# Substitutions in a minibinder against a DUF2764 family protein

The target is a DUF2764 family protein from Desulfuromonadales.

Target sequence: MATQYYYLITSLPMLRFDAPAPFSSARFVQMVAEHAGRKLAEDLGGLDLLPSGRCSWAAERFWNERETYIRNYLLRHRTADSVETARWLRPCKEVFPGLDHQIKEALVADSPLERERRLDLLRWQMLDEVLLGREFTADALIVYRVRLLLVEKWQRHAVDKGLKTLDALVDKAITQARAKRTAMETNQQDTL

Starting binder sequence: SMTPKQEEAETKFVRKAAREHLAKNPRGYYVLALPEYVPEAEFKRVVRANMKVIRKAIEKAAQ

Predicted starting complex, target first:
């Protein structure tokens, strides 16, 4: 019998892969501690994007298995030396043929940043499978945590690059304003 | 005209004003960082809004 977290889950803002996080993943763990209990919050706090051996929850097991499969696939894709690749592969008993096609499609992208983004979108979308019939359970909070970590990752990328673009806009505008002032000063001197 | 020290102060002032404005709209970071992933109309609106703030800060710094 699975505990249901109707109030907490319905109060959570909807996450979007292409939008900023509504709050930090640390704040989310605090909200879970306040509303669902410290044990679940500790389990959520121990989650990150790197797969672990811990399989206390169906969503946790789902993530660990599929993320391990993806990482092994990427290792094989990156190296030509099958002996050295075998040393770095993590044990992965399960096979997920549906993921092969999706990983291959992500890797077609022209730039490393775009490939990483497509892989993280795949990671985001695959979690919908474990939510079926579990929409108000602890597994849903685990999925929310993982998606929040993905959003935070891309938000950090966006802040750095967005500030660089903003600085470039400022520099261009200031250069134009200074050029305009110099041109006005020259014209005034000519008329005197 | 402005000394190099005054030009440096102008740039710092304008950058600060622009960054403070952008910080109030986290979506704006994403739009400026990854314009290929947002609708063109949204990109133009974000750039236009930020340029308005930048130009106003330049005018204020020149006073």
């Amino acid at each position: 019998m699975a505990t249901q977290y109707y109030y907490l889950i319905t109060s959570l803002p909807m996450l979007r892969f292409d939008a900023p996080a509504p709050f930090s993943s640390a704040r989310f763990v605090q909200m879970v501690a306040e509303h669902a209990g410290r044990k679940l919050a500790e389990d959520l706090g121990g989650l990150d994007l790197l797969p672990s051996g811990r399989c206390s929850w169906a969503a946790e097991r789902f993530w660990n298995e599929r993320e391990t499969y993806i990482r092994n696939y990427l290792l094989r894709h990156r190296t030509a030396d099958s002996v050295e690749t075998a040393r770095w592969l993590r044990p992965c008993k399960e096979v997920f043929p549906g993921l092969d096609h999706q990983i291959k499609e992500a890797l077609v992208a022209d730039s490393p940043l775009e490939r990483e983004r497509r892989l993280d979108l795949l990671r985001w979308q695959m979690l919908d499978e474990v939510l079926l019939g579990r929409e108000f359970t602890a597994d849903a909070l685990i999925v929310y945590r993982v998606r929040l970590l993905l959003v935070e990752k891309w938000q950090r990328h966006a802040v750095d690059k967005g500030l660089k673009t903003l600085d470039a806009l400022v520099d261009k505008a200031i250069t134009q304003a200074r050029a305009k002032r110099t041109a006005m000063e020259t014209n005034q001197q000519d008329t005197l | 005209s402005m000394t190099p020290k005054q030009e440096e102060a102008e740039t710092k002032f304008v950058r600060k004003a622009a960054r403070e404005h952008l910080a109030k709209n986290p979506r704006g970071y994403y739009v400026l960082a990854l314009p290929e992933y947002v609708p063109e109309a949204e990109f133009k609106r974000v750039v236009r809004a930020n340029m308005k703030v930048i130009r106003k800060a330049i005018e204020k710094a020149a006073q």

All structures and binding outcomes here are computed predictions about the interface, not measurements.

## The charged face of helix 1

Step 1 makes the binder substitutions Glu10Arg and Arg27Val. Glu10, in helix 1, forms salt bridges with target Arg178 and Arg181, while Arg27, in helix 2, hydrogen-bonds to the backbone of target Asp18. If both are introduced, the predicted verdict for binding is a large impairment, so the starting design remains the current lead. Neither new residue holds a contact, and binder Glu7 and Thr11 lose their hydrogen bonds to Arg178. A positive charge facing two arginines probably unsettles this patch.

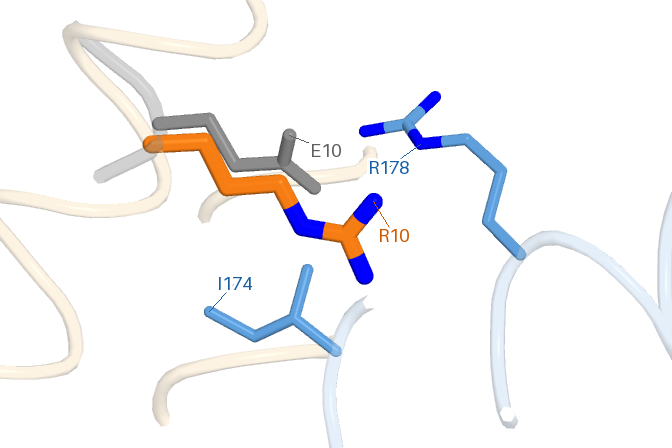
Glu10Arg is overlaid near target Ile174 and Arg178, with the old side chain gray, the new one orange and target residues blue. Dashes in these pictures mark polar contacts in a single prediction; the text counts only contacts that most of the models share.

Step 2 pairs Glu10Val with Arg19Trp. Like Glu10, Arg19 forms a salt bridge, in its case with target Asp167, and it also rests against target Leu163. Looking at this pair, the computed binding verdict is strongly unfavorable, and it is discarded. The variant cannot be placed reliably on the target, so its contacts are unknown. Removing charge pairs at two points along one helix is a plausible cause.

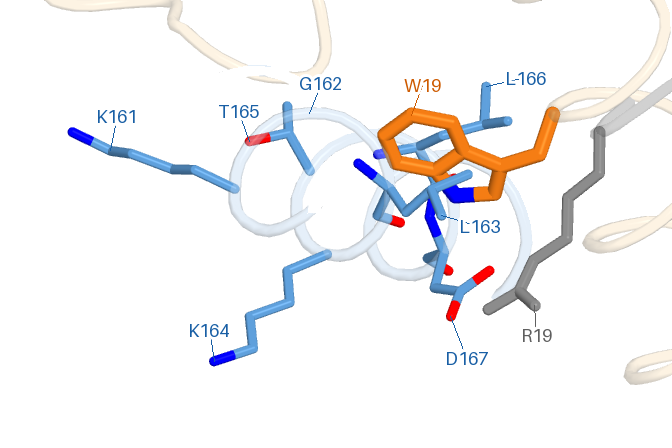
Arg19Trp is superimposed on the earlier pose near target Leu163, Leu166 and Asp167.

Step 3 combines Arg19His with Tyr37Lys. Tyr37, in a binder loop, lies against target Glu114 and Arg117 and hydrogen-bonds to the glutamate. In this model, the pair appears to leave the binder better at binding the target, and the variant becomes the current lead. His19 still touches target Leu163 and now hydrogen-bonds to Asp167. Lys37 sits near the like charge of Arg117, and binder Arg27 loses its bond to target Asp18, so the contacts do not explain the gain.

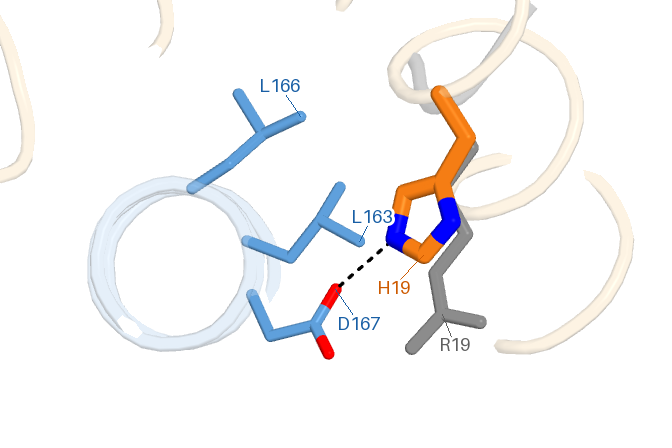
Arg19His is shown with target Leu163, Leu166 and Asp167.

## The hydrophobic center and the amino terminus

Step 4 introduces Tyr29Met and Ile54Phe. Tyr29, in helix 2, contacts target Val159 and Leu163, while Ile54, in helix 3, contacts target Leu169 and Val170. Versus the current lead, this variant is predicted to be the weaker binder and is dropped. Met29 additionally reaches target Gly162, and Phe54 reaches Leu166 and Ala173, but binder Tyr30 loses its hold on target Asp18 and Ala19. Extra packing in the center may come at the expense of the fit at that target loop.

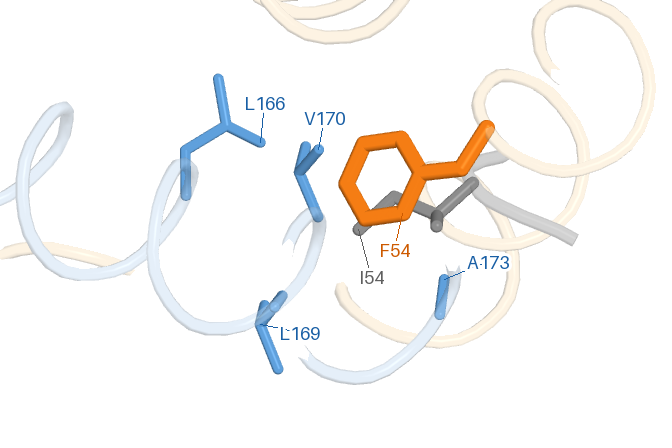
Ile54Phe is shown with target Leu166, Leu169, Val170 and Ala173.

Step 5 tests Met2Trp and Asn50Ser. Met2 only grazes target Arg181, whereas Asn50, in helix 3, leans on target Leu166. If these are introduced, the expected verdict for binding is essentially no change, and neither is kept. Trp2 settles against Arg181, while the shorter Ser50 scarcely reaches Leu166. The effects may cancel, or both may be small.

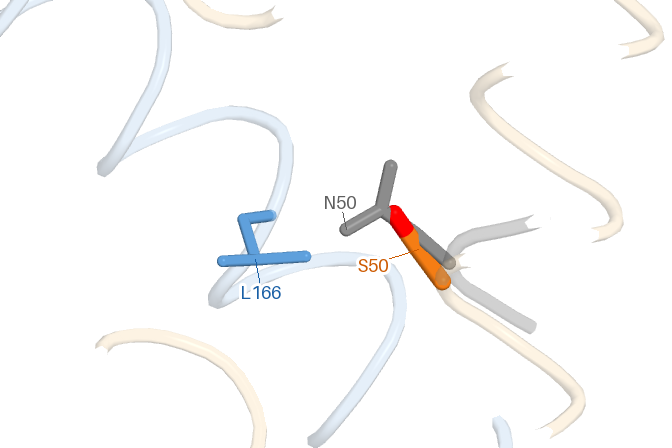
Asn50Ser is shown beside target Leu166.

Step 6 joins Met2Trp to Ala41Lys, at a helix 3 position with no lasting target contact. For this pair, the modelled binding verdict is neutral, and the current lead stands. Trp2 merely brushes target Arg181 and Lys41 finds no partner, which suggests that both are peripheral.

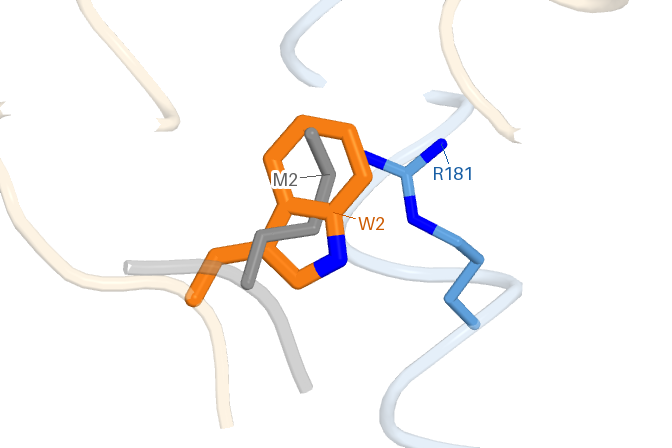
Met2Trp is shown beside target Arg181.

## Helix 2 and the neighboring helices

Step 7 makes Tyr30His and Leu32Arg. Tyr30 spans target Asp18, Ala19, Pro20, Gln155 and Ala158 and hydrogen-bonds to the Ala19 backbone. Leu32 lies on target Thr165 and Leu166, with a backbone hydrogen bond to Thr165. In this model, the pair appears to leave the binder far worse at binding, and it is rejected. No dependable pose emerges. A smaller ring and a charge on a largely nonpolar surface could each be responsible.

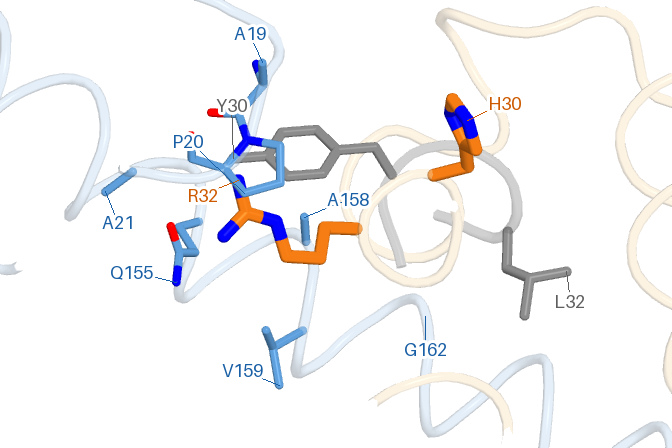
Tyr30His and Leu32Arg are superimposed on the earlier pose near target Ala19, Pro20, Gln155, Ala158 and Gly162.

Step 8 combines Thr11Glu with the reversion His19Arg. Thr11 touches target Ile174 and hydrogen-bonds to Arg178, while His19 hydrogen-bonds to target Asp167. Versus the current lead, the variant is predicted to be about as good a binder and is not adopted. Both hydrogen bonds become salt bridges, and binder Arg15 loses contact with target Val170. The new charge pairs may gain little over the bonds they replace, because charged groups are costly to pull from water.

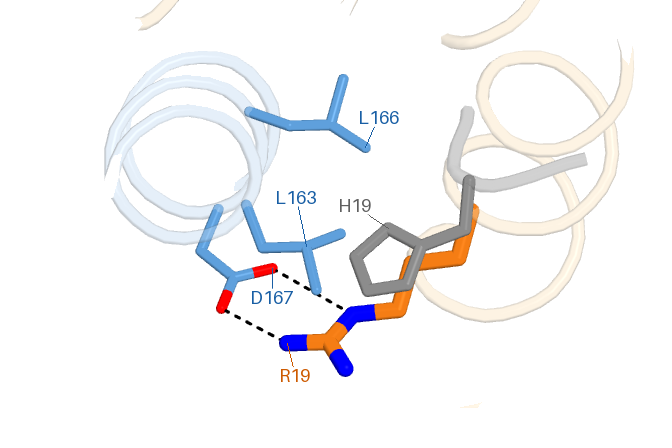
His19Arg is shown with target Leu163, Leu166 and Asp167.

Step 9 repeats His19Arg, this time with Met2Trp beside target Arg181. If this pair is introduced, the computed verdict is no appreciable change in binding, so the current lead stays. Arg19 again bridges to target Asp167, and Trp2 rests on Arg181. Histidine and arginine seem to serve similarly at position 19, which hints, without isolating it, that Tyr37Lys contributes to the gain in step 3.

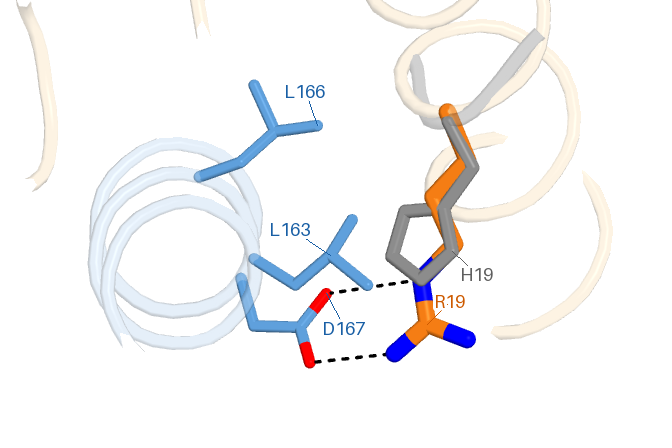
His19Arg appears alongside target Leu163, Leu166 and Asp167.

Step 10 brings in Tyr29Ile and Leu34Trp. Tyr29 covers target Val159 and Leu163, while the loop residue Leu34 has no stable partner. Looking at these substitutions, the predicted binding verdict is neutral, and neither is retained. Ile29 keeps only Val159, and Trp34 meets target Trp154 and Lys161. Binder Tyr30 leaves target Ala19 and Pro20 and bonds to the Asp18 backbone instead. Gains and losses plausibly balance.

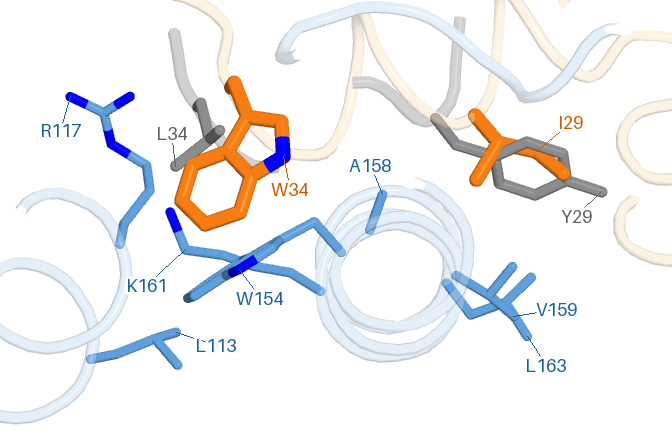
Tyr29Ile and Leu34Trp are shown with target Trp154, Val159, Lys161 and Leu163.

Step 11 makes Tyr30Arg and Asn50Lys, replacing the ring at the target's Asp18 to Pro20 loop and the amide on target Leu166. In this model, the binder appears far worse at binding the target, and the pair is set aside. Neither new side chain engages, and the binder shifts, breaking the salt bridges from its Glu7 and Glu10 to target Arg178 and Arg181, respectively. Long, charged side chains probably cannot reproduce the original packing.

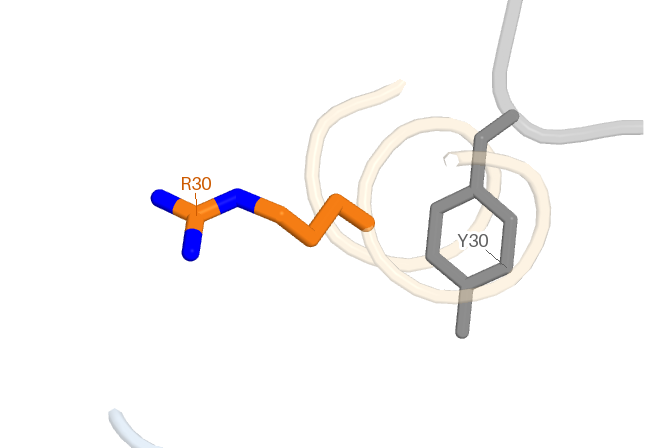
Tyr30Arg is shown with the earlier binder superimposed on the new pose.

Step 12 pairs Leu22Met, at a helix 1 contact with target Leu166, with Tyr30Phe, which removes the hydroxyl from the ring beside target Ala19. Versus the current lead, this variant is expected to be the weaker binder and is not kept. Met22 still touches Leu166, and Phe30 retains most of the ring's packing but loses target Asp18 and the bond to Ala19. Binder Leu32 also loses its bond to target Thr165. The hydroxyl probably helps position helix 2, although Met22 may share the blame.

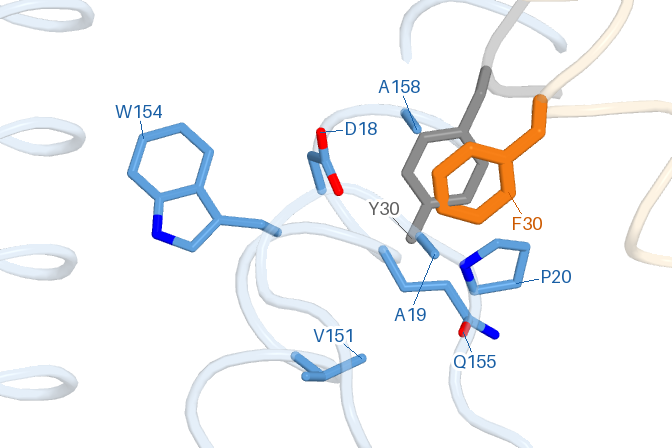
Tyr30Phe is shown with target Asp18, Ala19, Pro20, Gln155 and Ala158.

Step 13 tests Pro26Ala and Ala33Ser. Pro26 sits against target Pro20, and Ala33 nestles against target Ala158 and Lys161, with a backbone hydrogen bond to the lysine. If both are introduced, the predicted verdict is severely impaired binding, and the current lead is unchanged. Ala26 loses contact, Ser33 touches target Gln155 instead of its former partners, and binder Tyr30 loses its bond to target Ala19. Seating helix 2 may depend on proline's rigidity, alanine's small nonpolar side chain, or both.

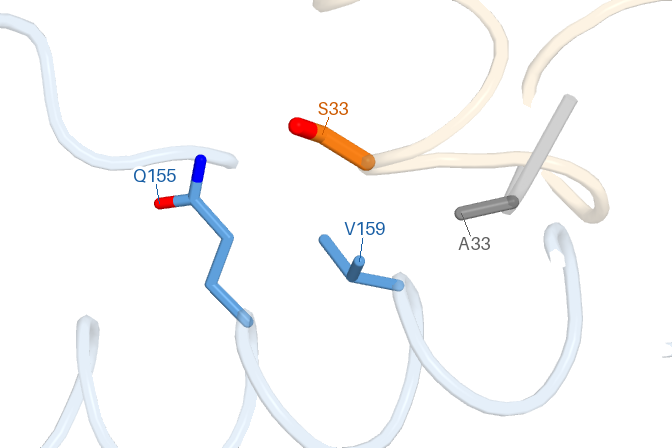
Ala33Ser is shown near target Gln155 and Val159, with the earlier binder superimposed on the new pose.

## The connecting loop and the rim

Step 14 makes Leu34Asn and Val38Thr, at two loop positions without persistent target contacts. Looking at this pair, the computed binding verdict is favorable, and the variant becomes the current lead. Asn34 only skims target Lys161, and Thr38 has no steady partner. Polar side chains may suit a water-facing loop, but direct contacts do not account for the result.

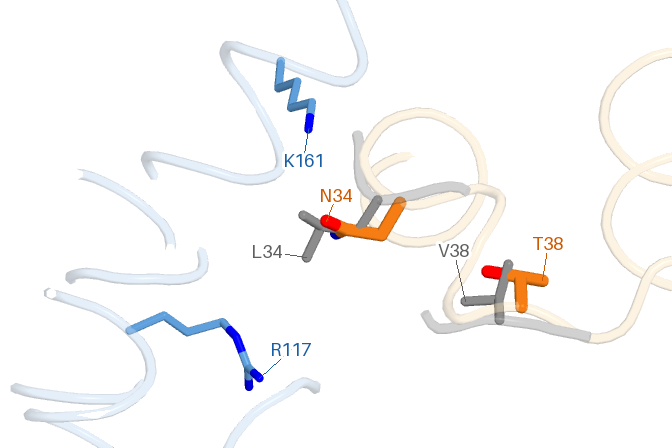
Leu34Asn and Val38Thr are shown with target Arg117 and Lys161.

Step 15 combines Met2Trp, near target Arg181, with Met51Leu, where the methionine lies against target Leu169. In this model, the binder appears no better or worse at binding, and neither substitution is carried forward. Trp2 holds no contact and Leu51 hardly reaches Leu169, suggesting that this packing can loosen at little cost.

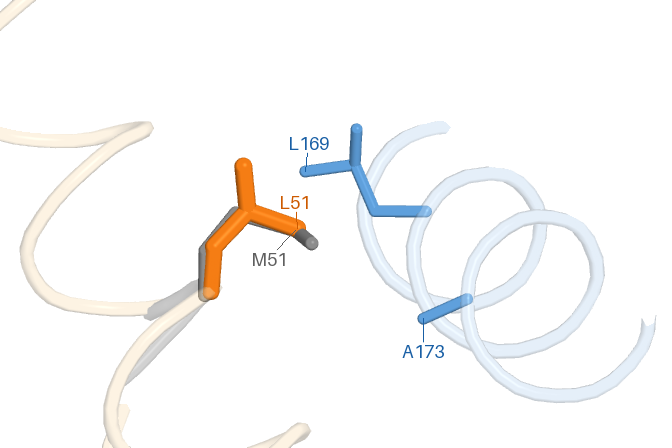
Met51Leu is shown with target Leu169 and Ala173.

Step 16 introduces Ala41Lys and Arg55Asp in helix 3, where neither original residue consistently meets the target. Versus the current lead, the variant is predicted to bind about equally well and is passed over. Lys41 stays free and Asp55 just brushes target Ala173, so these charges probably lie too far out to matter.

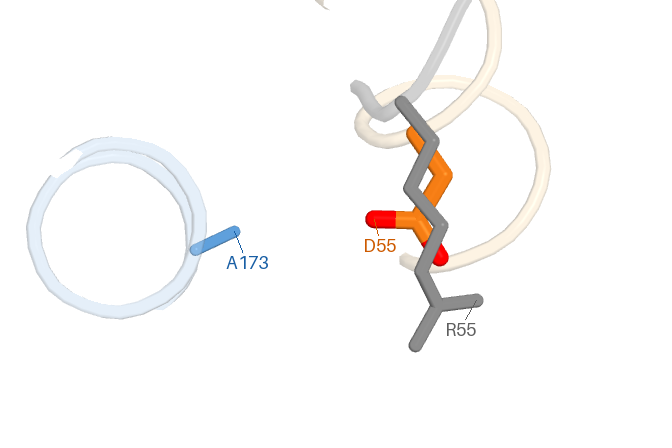
Arg55Asp is shown beside target Ala173.

Step 17 couples Met2Trp with Arg45Lys. Met2 grazes target Arg181, and Arg45, in helix 3, has no regular partner. If these are introduced, the expected verdict for binding is no real change, and the current lead remains. Neither new residue engages the target, which likely explains the indifference.

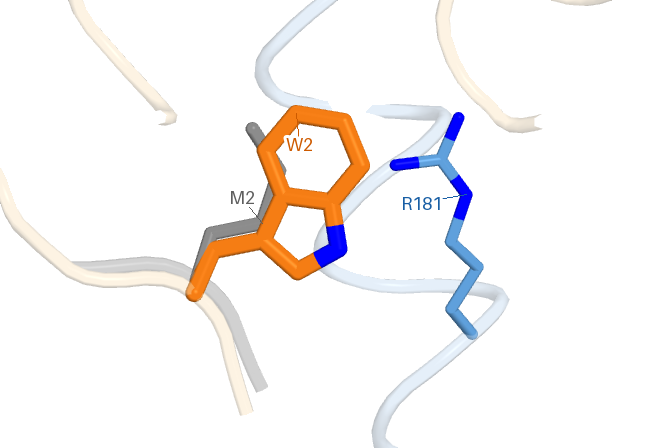
Met2Trp appears near target Arg181.

Step 18 makes Ser1Met and Glu7Leu. Ser1 lightly touches target Glu185, while Glu7 holds target Arg178 through packing, a salt bridge and a backbone hydrogen bond. For this pair, the modelled binding verdict is neutral, and it is not adopted. Met1 makes no lasting contact. Leu7 gives up the salt bridge but preserves the other two interactions, which may be enough with binder Glu10 nearby.

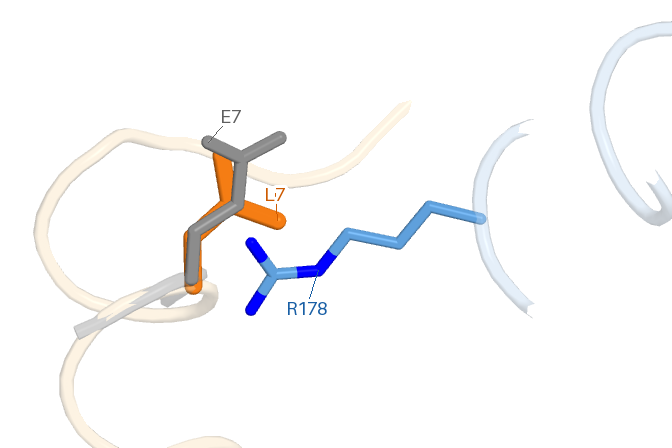
Glu7Leu is shown beside target Arg178.

## The interface as a whole

The best design comes from step 14 and carries Arg19His, Leu34Asn, Tyr37Lys and Val38Thr. It is predicted to bind far better than the starting design. In its confidently modelled interface, binder Lys37 forms a salt bridge with target Glu114 while remaining close to Arg117.

Final binder sequence: SMTPKQEEAETKFVRKAAHEHLAKNPRGYYVLANPEKTPEAEFKRVVRANMKVIRKAIEKAAQ

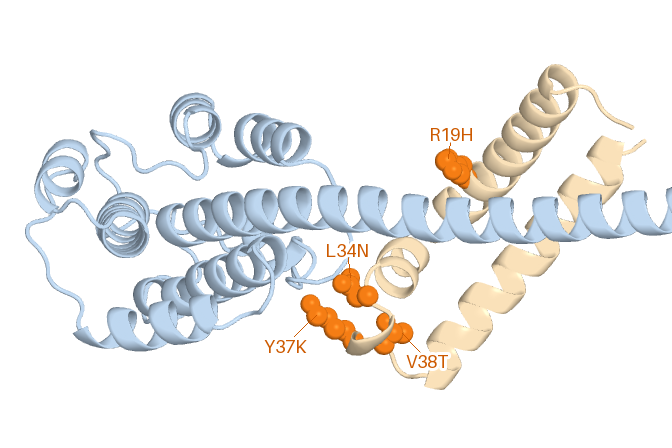
The final complex is shown with the target pale blue, the binder pale orange and the side chains that differ from the start as orange spheres.

The predictions favor a binder that covers the target's hydrophobic stripe, from Leu163 to Ile174, with moderately sized nonpolar residues such as Val14, Ala18, Leu22, Leu32, Ile54 and Ile58. Beside the stripe, they favor an acid at binder position 10 facing target Arg178 and Arg181, and histidine or arginine at 19 facing target Asp167. Binder Arg15 pairs with target Asp167 and Asp171 but is never varied. In helix 2, they favor keeping Pro26, Ala33 and Tyr30 with its hydroxyl, followed by a polar loop bearing Asn34, Lys37 and Thr38.

The predictions argue against losing the acid at position 10, placing positive charges at 30, 32 or 50, and adding central bulk that disturbs Tyr30. The substitutions tried at 1, 2, 41, 45 and 55 offer no evident benefit. Because every step changes two residues, each of these single-position preferences remains an inference.